# Mutations in a minibinder against a probable Fe(2+)-trafficking protein

The target was a probable Fe(2+)-trafficking protein from Gammaproteobacteria.

Target sequence: MSKIFCKKYQTELDALNIAPVPGEKGQYIKDNYSAKAWSDWLDLQTMLINENQLDLSNKENRKWLNDQMEKYLNNSDYQKPSGYIPQ

Starting binder sequence: SLQMLRDIIRQPTIAIKFLKQVIEKFSPEIAELARKALPKAEALRAQAERELKEGRVEDPKKILRSGQEVLQAILHIAEKADEEIARRAAQ

Folding the sequences together gives this model.
Amino acid sequence: MSKIFCKKYQTELDALNIAPVPGEKGQYIKDNYSAKAWSDWLDLQTMLINENQLDLSNKENRKWLNDQMEKYLNNSDYQKPSGYIPQ
Amino acid sequence: SLQMLRDIIRQPTIAIKFLKQVIEKFSPEIAELARKALPKAEALRAQAERELKEGRVEDPKKILRSGQEVLQAILHIAEKADEEIARRAAQ
């Protein structure tokens, strides 16, 4: 089980086995964030999609989600769904 | 939770419509991605509908993970479809 220093949680945590998205973005995420950080982002992403009823075929919605992802992973301001408990 | 099941039912309905449009309208490579994702989205919706009718979530972590996998596939396919639209418009 490999470990990585997770930039989001600032501690050593289990690494992702496979890049979570294609391309350079996926490799960057794999190199800099833990499996936990990605899993936590996916939980938030699901809540954001559902709470805002986002149509993912819409390019503007996907761009907004990517912006939220970057803010979340960098611990910046992001939209928090109702009932979301960070960490 | 039962709210998670309701969310899962709503999400796949939109996704299934989109995937069917992709299969019909886009290049064989992108359509094949949608053909692989479509039965997973349909199965997830059916599972969520059954569990909601029963009033129980059999394995909350598993159904959540399945939903996340479908969402990631949709995001990837939608990006590929946008790239194809842009290529067609540039020609």
């Amino acid at each position: 089980m490999s470990k990585i220093f997770c930039k989001k949680y600032q501690t050593e945590l289990d690494a992702l086995n496979i890049a979570p998205v294609p391309g350079e973005k996926g490799q960057y995420i794999k190199d800099n964030y833990s499996a936990k950080a990605w899993s936590d982002w996916l939980d938030l992403q699901t809540m954001l999609i559902n709470e805002n009823q986002l149509d993912l075929s819409n390019k503007e919605n996907r761009k907004w989600l990517n912006d939220q992802m970057e803010k979340y992973l960098n611990n910046s301001d992001y939209q928090k769904p109702s009932g979301y408990i960070p960490q | 939770s039962l709210q998670m099941l309701r969310d899962i039912i709503r999400q796949p309905t939109i996704a299934i419509k989109f995937l069917k449009q992709v299969i019909e309208k886009f290049s064989p490579e992108i359509a094949e991605l949608a053909r692989k994702a479509l039965p997973k989205a349909e199965a997830l919706r059916a599972q969520a509908e059954r569990e909601l009718k029963e009033g129980r979530v059999e394995d909350p972590k598993k159904i959540l993970r399945s939903g996340q996998e479908v969402l990631q596939a949709i995001l990837h396919i939608a990006e590929k479809a946008d790239e194809e639209i842009a290529r067609r418009a540039a020609q």

All structures and binding outcomes here were predictions, based on scoring modeled interfaces rather than on measurement.

## Round 1: histidine 76 to phenylalanine

The binder's His76, in helix 3, lay against target Pro22. The mutation was predicted to be harmless but no improvement, so the starting design remained the running best. Phe76 touched the same proline, suggesting that one ring simply substituted for another.

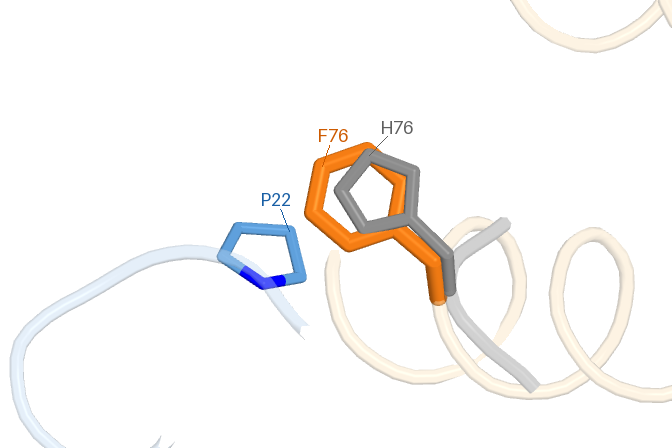
Binder histidine 76 (gray) to phenylalanine (orange), with target Pro22 (blue). In every panel, a dashed line is a polar contact in that particular model; the text counts only contacts that most of the models share.

## Round 2: glutamine 11 to threonine, histidine 76 to alanine

Binder Gln11, in helix 1, grazed target Ile49 and Asn50, while binder His76 met target Pro22. The pair was predicted to be very damaging and was dropped. Thr11 only brushed target Thr46, and Ala76 touched target Val21 and Pro22. Losses elsewhere may explain the decline: binder Arg65 gave up its salt bridge to target Asp43, and binder Leu71 left target Thr46.

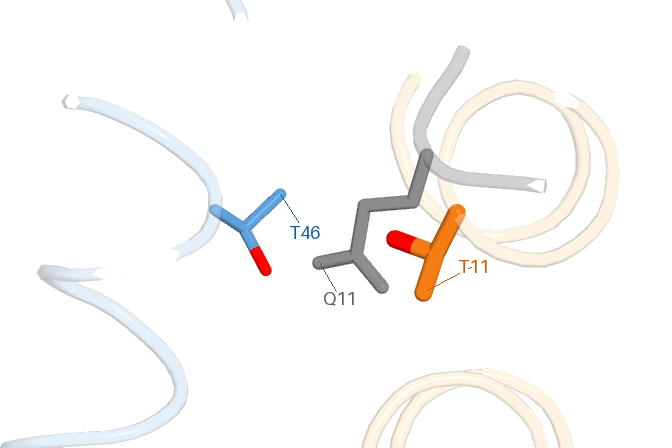
Glutamine 11 to threonine, with target Thr46 and the old binder overlaid on the new pose.

## Round 3: leucine 71 to glutamate

Binder Leu71, in helix 3, rested on target Thr46 and Ile49. Glutamate was predicted to diminish binding and was not kept. The pose changed, leaving Glu71 without a stable contact, perhaps because this version of the binder could not accommodate a charge on that largely nonpolar patch.

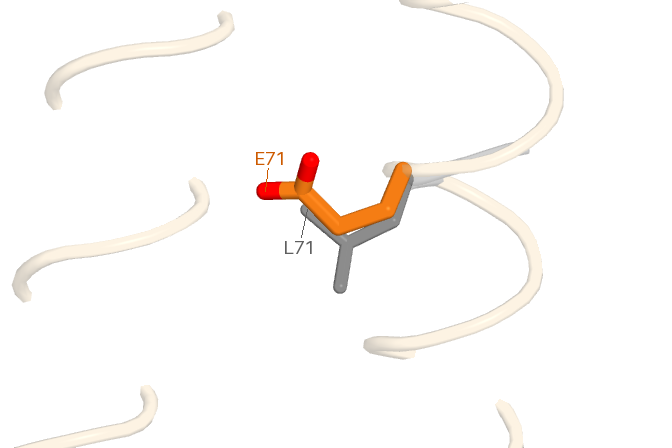
Leucine 71 to glutamate, with the old binder overlaid on the new pose.

## Round 4: histidine 76 to phenylalanine, aspartate 82 to leucine

Binder His76 touched target Pro22. Farther along helix 3, Asp82 contacted target Lys59 and formed a salt bridge with target Arg62. The variant was far inferior by the score and was discarded. Phe76 covered target Pro20, Val21 and Pro22, but Leu82 scarcely reached target Arg62. Because Phe76 alone had been tolerated, the lost salt bridge was the likelier cause.

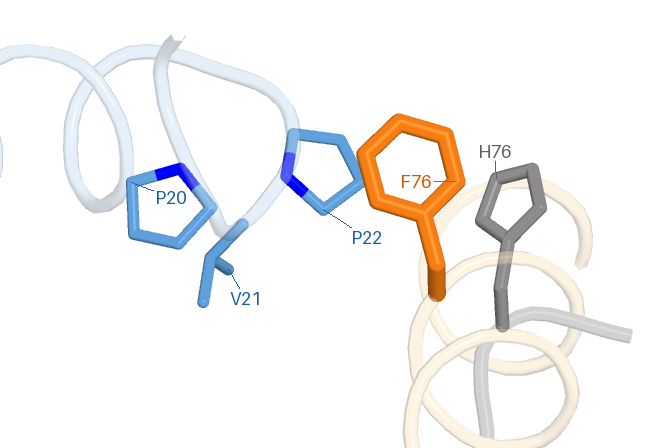
Histidine 76 to phenylalanine, with target Pro20, Val21 and Pro22.

## Round 5: leucine 64 to histidine

Binder Leu64, in helix 3, had no consistent contact with the target. Histidine was predicted to boost binding, and this design became the running best. His64 hydrogen-bonded to target Asp43 and leaned on target Thr46. The gain probably came from a ring that could both pack and donate a hydrogen bond to a carboxylate.

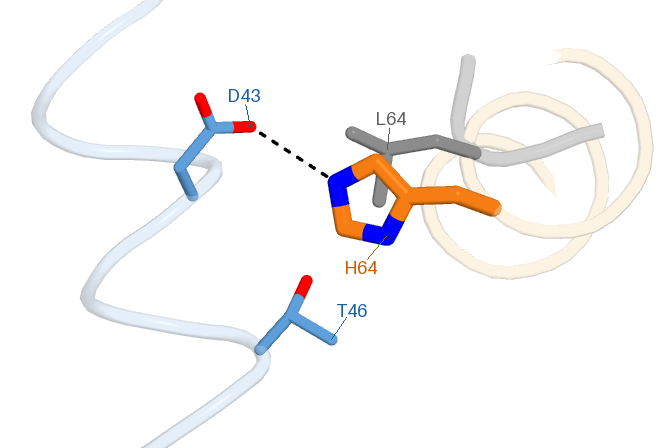
Leucine 64 to histidine, with target Asp43 and Thr46.

## Round 6: leucine 71 to glutamate

With His64 in place, binder Leu71 still rested on target Thr46 and Ile49. Its replacement was predicted to be very harmful and was rejected. The pose changed again, placing Glu71 against target Pro22, which suggested that His64 was not enough to hold the binder in position.

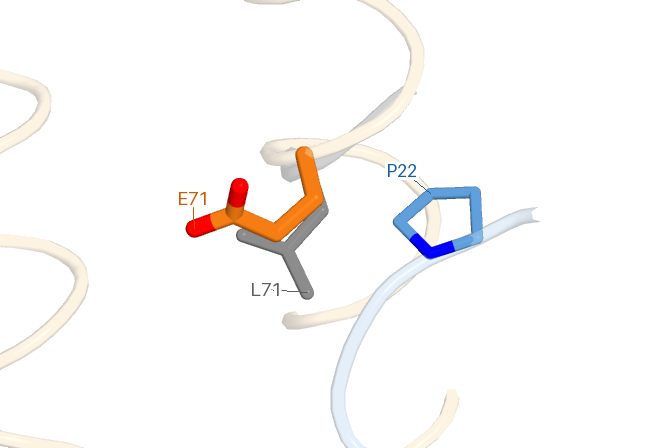
Leucine 71 to glutamate, with target Pro22 and the old binder overlaid on the new pose.

## Round 7: glutamine 72 to leucine, leucine 75 to methionine

In helix 3, binder Gln72 touched target Leu42 and hydrogen-bonded to target Gln45, while binder Leu75 contacted target Leu56 and Arg62. The pair was predicted to be tolerated, leaving the running best unchanged. Both new side chains preserved the packing. The hydrogen bond disappeared, but Met75 reached target Gln45, possibly an even trade.

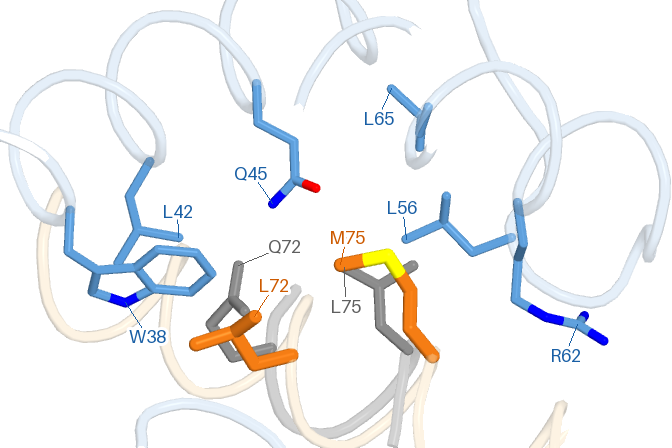
Glutamine 72 to leucine and leucine 75 to methionine, with target Leu42, Gln45, Leu56 and Arg62.

## Round 8: isoleucine 63 to methionine

Binder Ile63, in helix 3, made no lasting target contact. Predicted binding stayed about the same, and the mutation was not retained. Met63 also lay outside the interface, which probably explained the indifference.

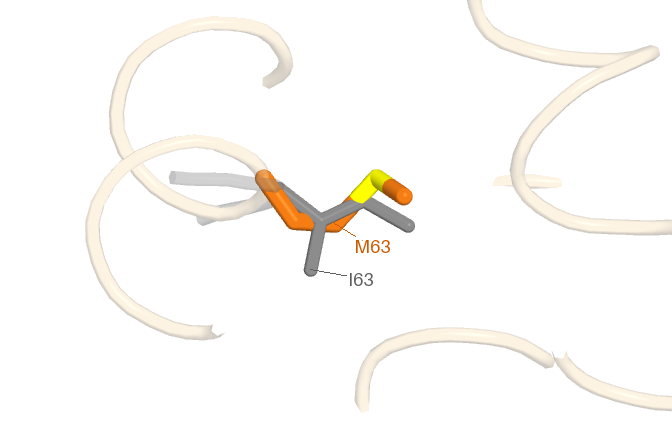
Isoleucine 63 to methionine in the binder.

## Round 9: phenylalanine 18 to valine, isoleucine 74 to valine, glutamate 79 to aspartate

Binder Phe18 (helix 1) and Ile74 (helix 3) lay against target Ser57 and Leu56, respectively, and binder Glu79 formed a salt bridge with target Arg62. Shortening all three was predicted to diminish binding sharply, and the running best stood. Asp79 kept the bridge, but Val18 only grazed the serine and Val74 lost steady contact, pointing to reduced packing as the likely cost.

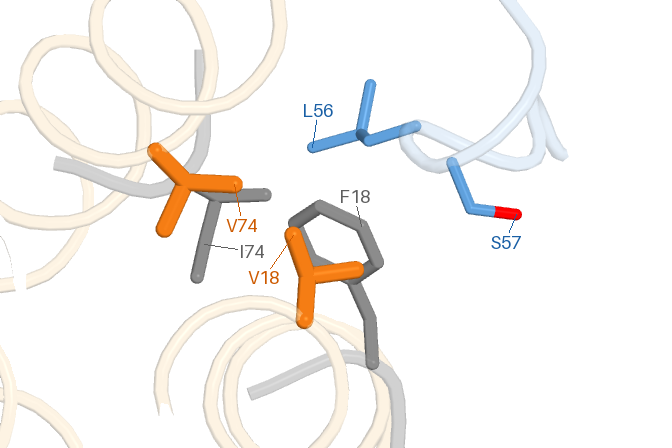
Phenylalanine 18 to valine and isoleucine 74 to valine, with target Leu56 and Ser57.

## Round 10: aspartate 7 to histidine, isoleucine 14 to arginine, glutamine 72 to tyrosine

In binder helix 1, Asp7 touched target Asn50 and Ile14 brushed target Asp55. Binder Gln72 engaged target Leu42 and Gln45. By the score, the combination was far inferior, and it was dropped. His7 kept its contact and Arg14 hydrogen-bonded to the backbone of target Gln53, but Tyr72 merely skimmed target Pro20. Losing the glutamine's contacts may have mattered, although no mutation was isolated.

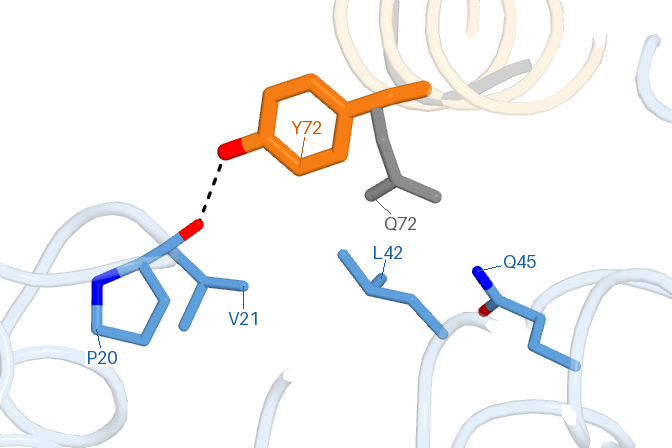
Glutamine 72 to tyrosine, with target Pro20, Val21, Leu42 and Gln45.

## Round 11: isoleucine 74 to methionine, histidine 76 to phenylalanine

Binder Ile74 and His76 contacted target Leu56 and Pro22, respectively. The pair was predicted to be advantageous and joined His64 in the running best. Met74 extended to target Ser57, and Phe76 to target Val21. Binder Arg10 gained hydrogen bonds to the backbone of target Gln53 and Leu54, while binder Glu79 exchanged its salt bridge for contact with target Pro22. Broader coverage of both target loops plausibly outweighed the lost bridge.

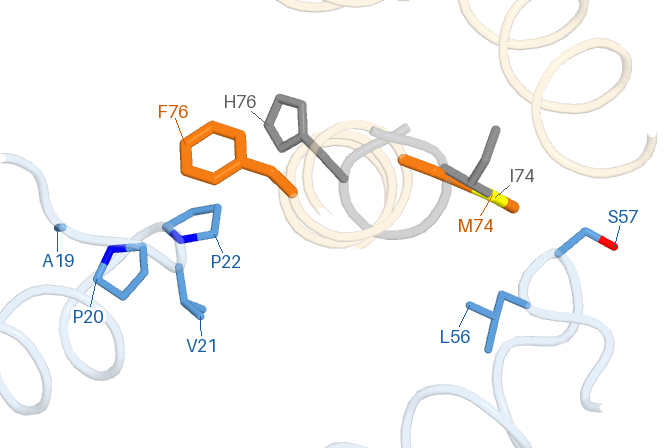
Isoleucine 74 to methionine and histidine 76 to phenylalanine, with target Val21, Pro22, Leu56 and Ser57.

## Round 12: leucine 75 to glutamine, glutamate 79 to valine

Binder Leu75 sat against target Leu56 and Arg62, and binder Glu79 against target Pro22. These mutations were predicted to be harmful and were set aside. Val79 stayed on the proline. Gln75 kept target Leu56 and replaced binder Gln72 as the hydrogen-bond partner of target Gln45, but left target Arg62. Packing may thus have been lost for no net polar gain.

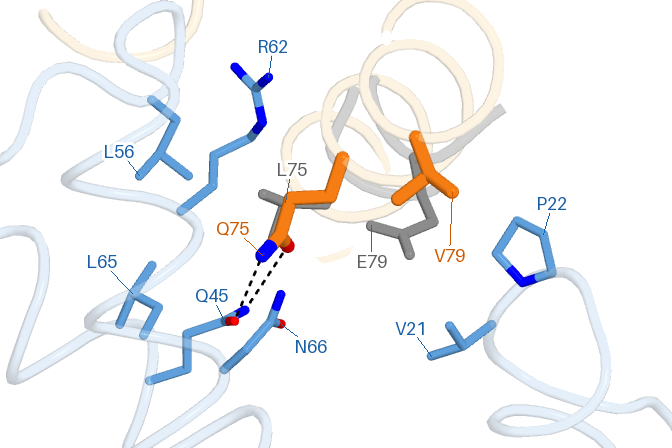
Leucine 75 to glutamine and glutamate 79 to valine, with target Pro22, Gln45, Leu56 and Arg62.

## Round 13: leucine 19 to glutamine, leucine 71 to glutamate, lysine 80 to methionine

Binder Leu19, in helix 1, had no stable target contact, while binder Leu71 and Lys80, in helix 3, touched target Ile49 and Pro22, respectively. The variant was superior by the score, and all three mutations entered the running best. Gln19 remained off the interface, and Met80 stayed on the proline. Glu71 hydrogen-bonded to target Thr46 and lay against it and target Ile49 and Leu56. Binder Gln72 switched its hydrogen bond to the backbone of target Pro20.

Unlike in rounds 3 and 6, the pose held. Met74, Phe76 or the accompanying mutations may have steadied it, letting the glutamate pack its carbon chain while its tip found a polar partner. No single mutation could be credited.

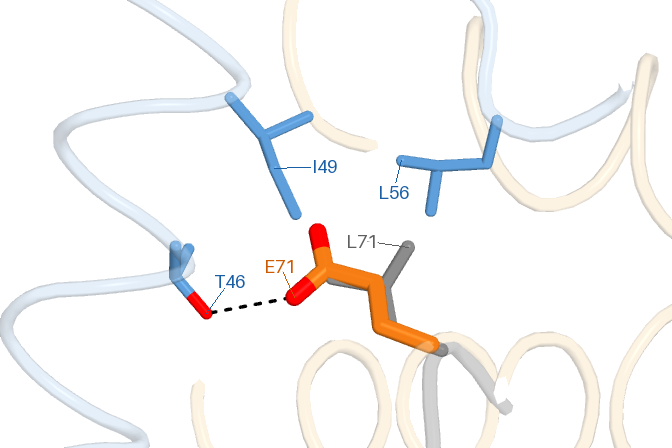
Leucine 71 to glutamate, with target Thr46, Ile49 and Leu56.

## Round 14: glutamine 68 to phenylalanine, aspartate 82 to glutamate

Binder Gln68, in helix 3, touched target Leu42 and hydrogen-bonded to target Asp43. Binder Asp82 engaged target Lys59 and Arg62. The pair was predicted to be damaging and was not kept. Glu82 formed salt bridges with both basic residues, and Phe68 retained the leucine contact. However, target Asp43 lost its hydrogen bonds from binder positions 64 and 68, probably the greater effect.

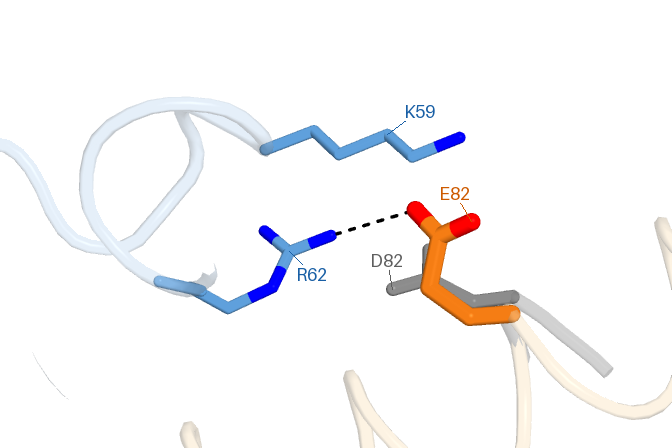
Aspartate 82 to glutamate, with target Lys59 and Arg62.

## Round 15: isoleucine 14 to tryptophan

Binder Ile14 now rested on target Asp55. Tryptophan was inferior by the score, so isoleucine stayed. Trp14 spread across target Gln53, Leu54 and Asp55, while binder Arg10 shifted from the backbone of the first two to that of target Asn50. The bulky ring may have crowded the arginine out of a better position.

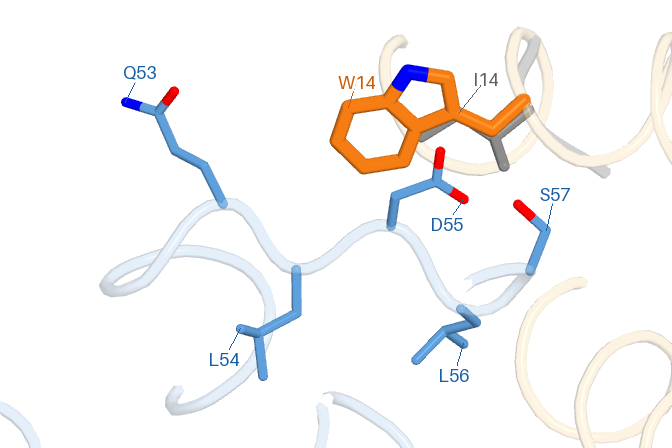
Isoleucine 14 to tryptophan, with the target loop from Gln53 to Ser57.

## Round 16: arginine 10 to asparagine, methionine 74 to lysine

Binder Arg10 hydrogen-bonded to the backbone of target Gln53 and Leu54, and binder Met74 covered target Leu56 and Ser57. The mutations were predicted to diminish binding greatly and were rejected. No reliable pose emerged, so contacts could not explain the result. Shortening a hydrogen-bond donor and placing a charge beside a leucine could each have contributed.

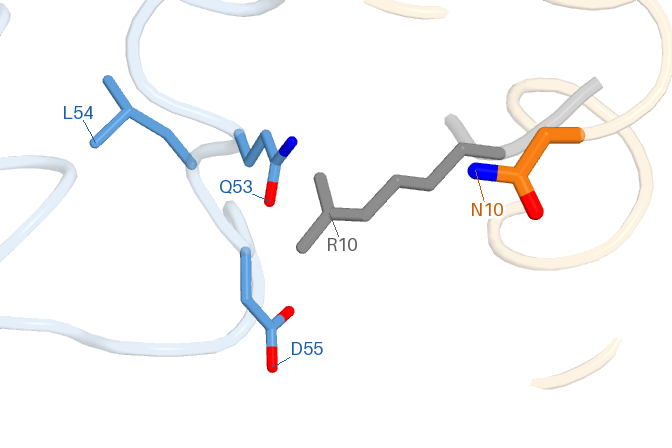
Arginine 10 to asparagine, with target Gln53, Leu54 and Asp55.

## Round 17: isoleucine 14 to asparagine, glutamine 72 to valine

Binder Ile14 contacted target Asp55, and binder Gln72 hydrogen-bonded to the backbone of target Pro20. Predicted to be harmful, the pair was discarded. Asn14 hardly reached the aspartate, Val72 traded the hydrogen bond for contact with target Leu42, and binder Arg10 lost its bonds to the target backbone. A looser hold on both loops was the likely reason.

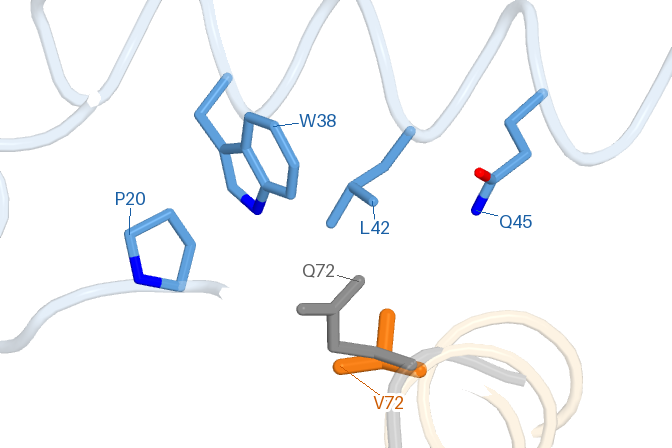
Glutamine 72 to valine, with target Pro20, Trp38, Leu42 and Gln45.

## Round 18: glutamine 11 to serine, glutamate 79 to glutamine

Binder Gln11 lay against target Ile49 and Leu56 and hydrogen-bonded to the backbone of target Leu54. Binder Glu79 touched target Pro22. The pair was predicted to be harmless but did not displace the running best. Gln79 kept its contact, whereas Ser11 only grazed target Ile49. The contacts did not explain why that loss cost so little.

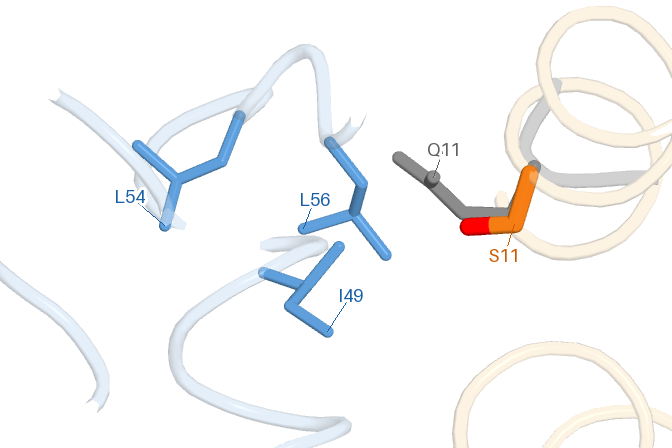
Glutamine 11 to serine, with target Ile49, Leu54 and Leu56.

## The resulting design and the target's preferences

The best design overall came from round 13 and carried Gln19, His64, Glu71, Met74, Phe76 and Met80. It was far superior to the start by the score, and its interface was modeled with confidence.

Final binder sequence: SLQMLRDIIRQPTIAIKFQKQVIEKFSPEIAELARKALPKAEALRAQAERELKEGRVEDPKKIHRSGQEVEQAMLFIAEMADEEIARRAAQ

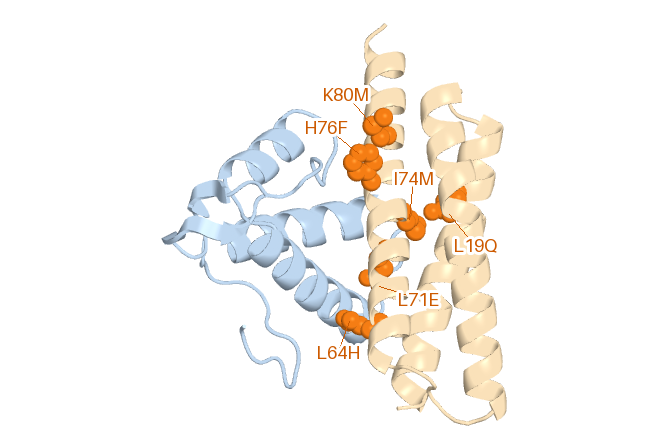
The final complex, with the target pale blue, the binder pale orange and mutated side chains as orange spheres.

Along binder helix 3, the predictions favored hydrogen-bond donors at positions 64 and 68 for target Asp43, sizable nonpolar side chains at 74 and 75 for target Leu56, and an acid at 82 for target Arg62. Binder Phe76 and Met80 covered target Pro22, though each appeared in an improvement only alongside other mutations. Position 72 suited glutamine and tolerated leucine when paired with Met75. In helix 1, the models favored Arg10 for the backbone of target Gln53 and Leu54, a medium-sized nonpolar residue at 14, and Phe18 against target Ser57.

The predictions argued against tryptophan at binder position 14 and against combinations that shrank 18 and 74, removed the acid at 82, or deprived target Asp43 of its partners. Position 71 depended on context: leucine was favored in the early designs, and glutamate fitted only once other positions had changed.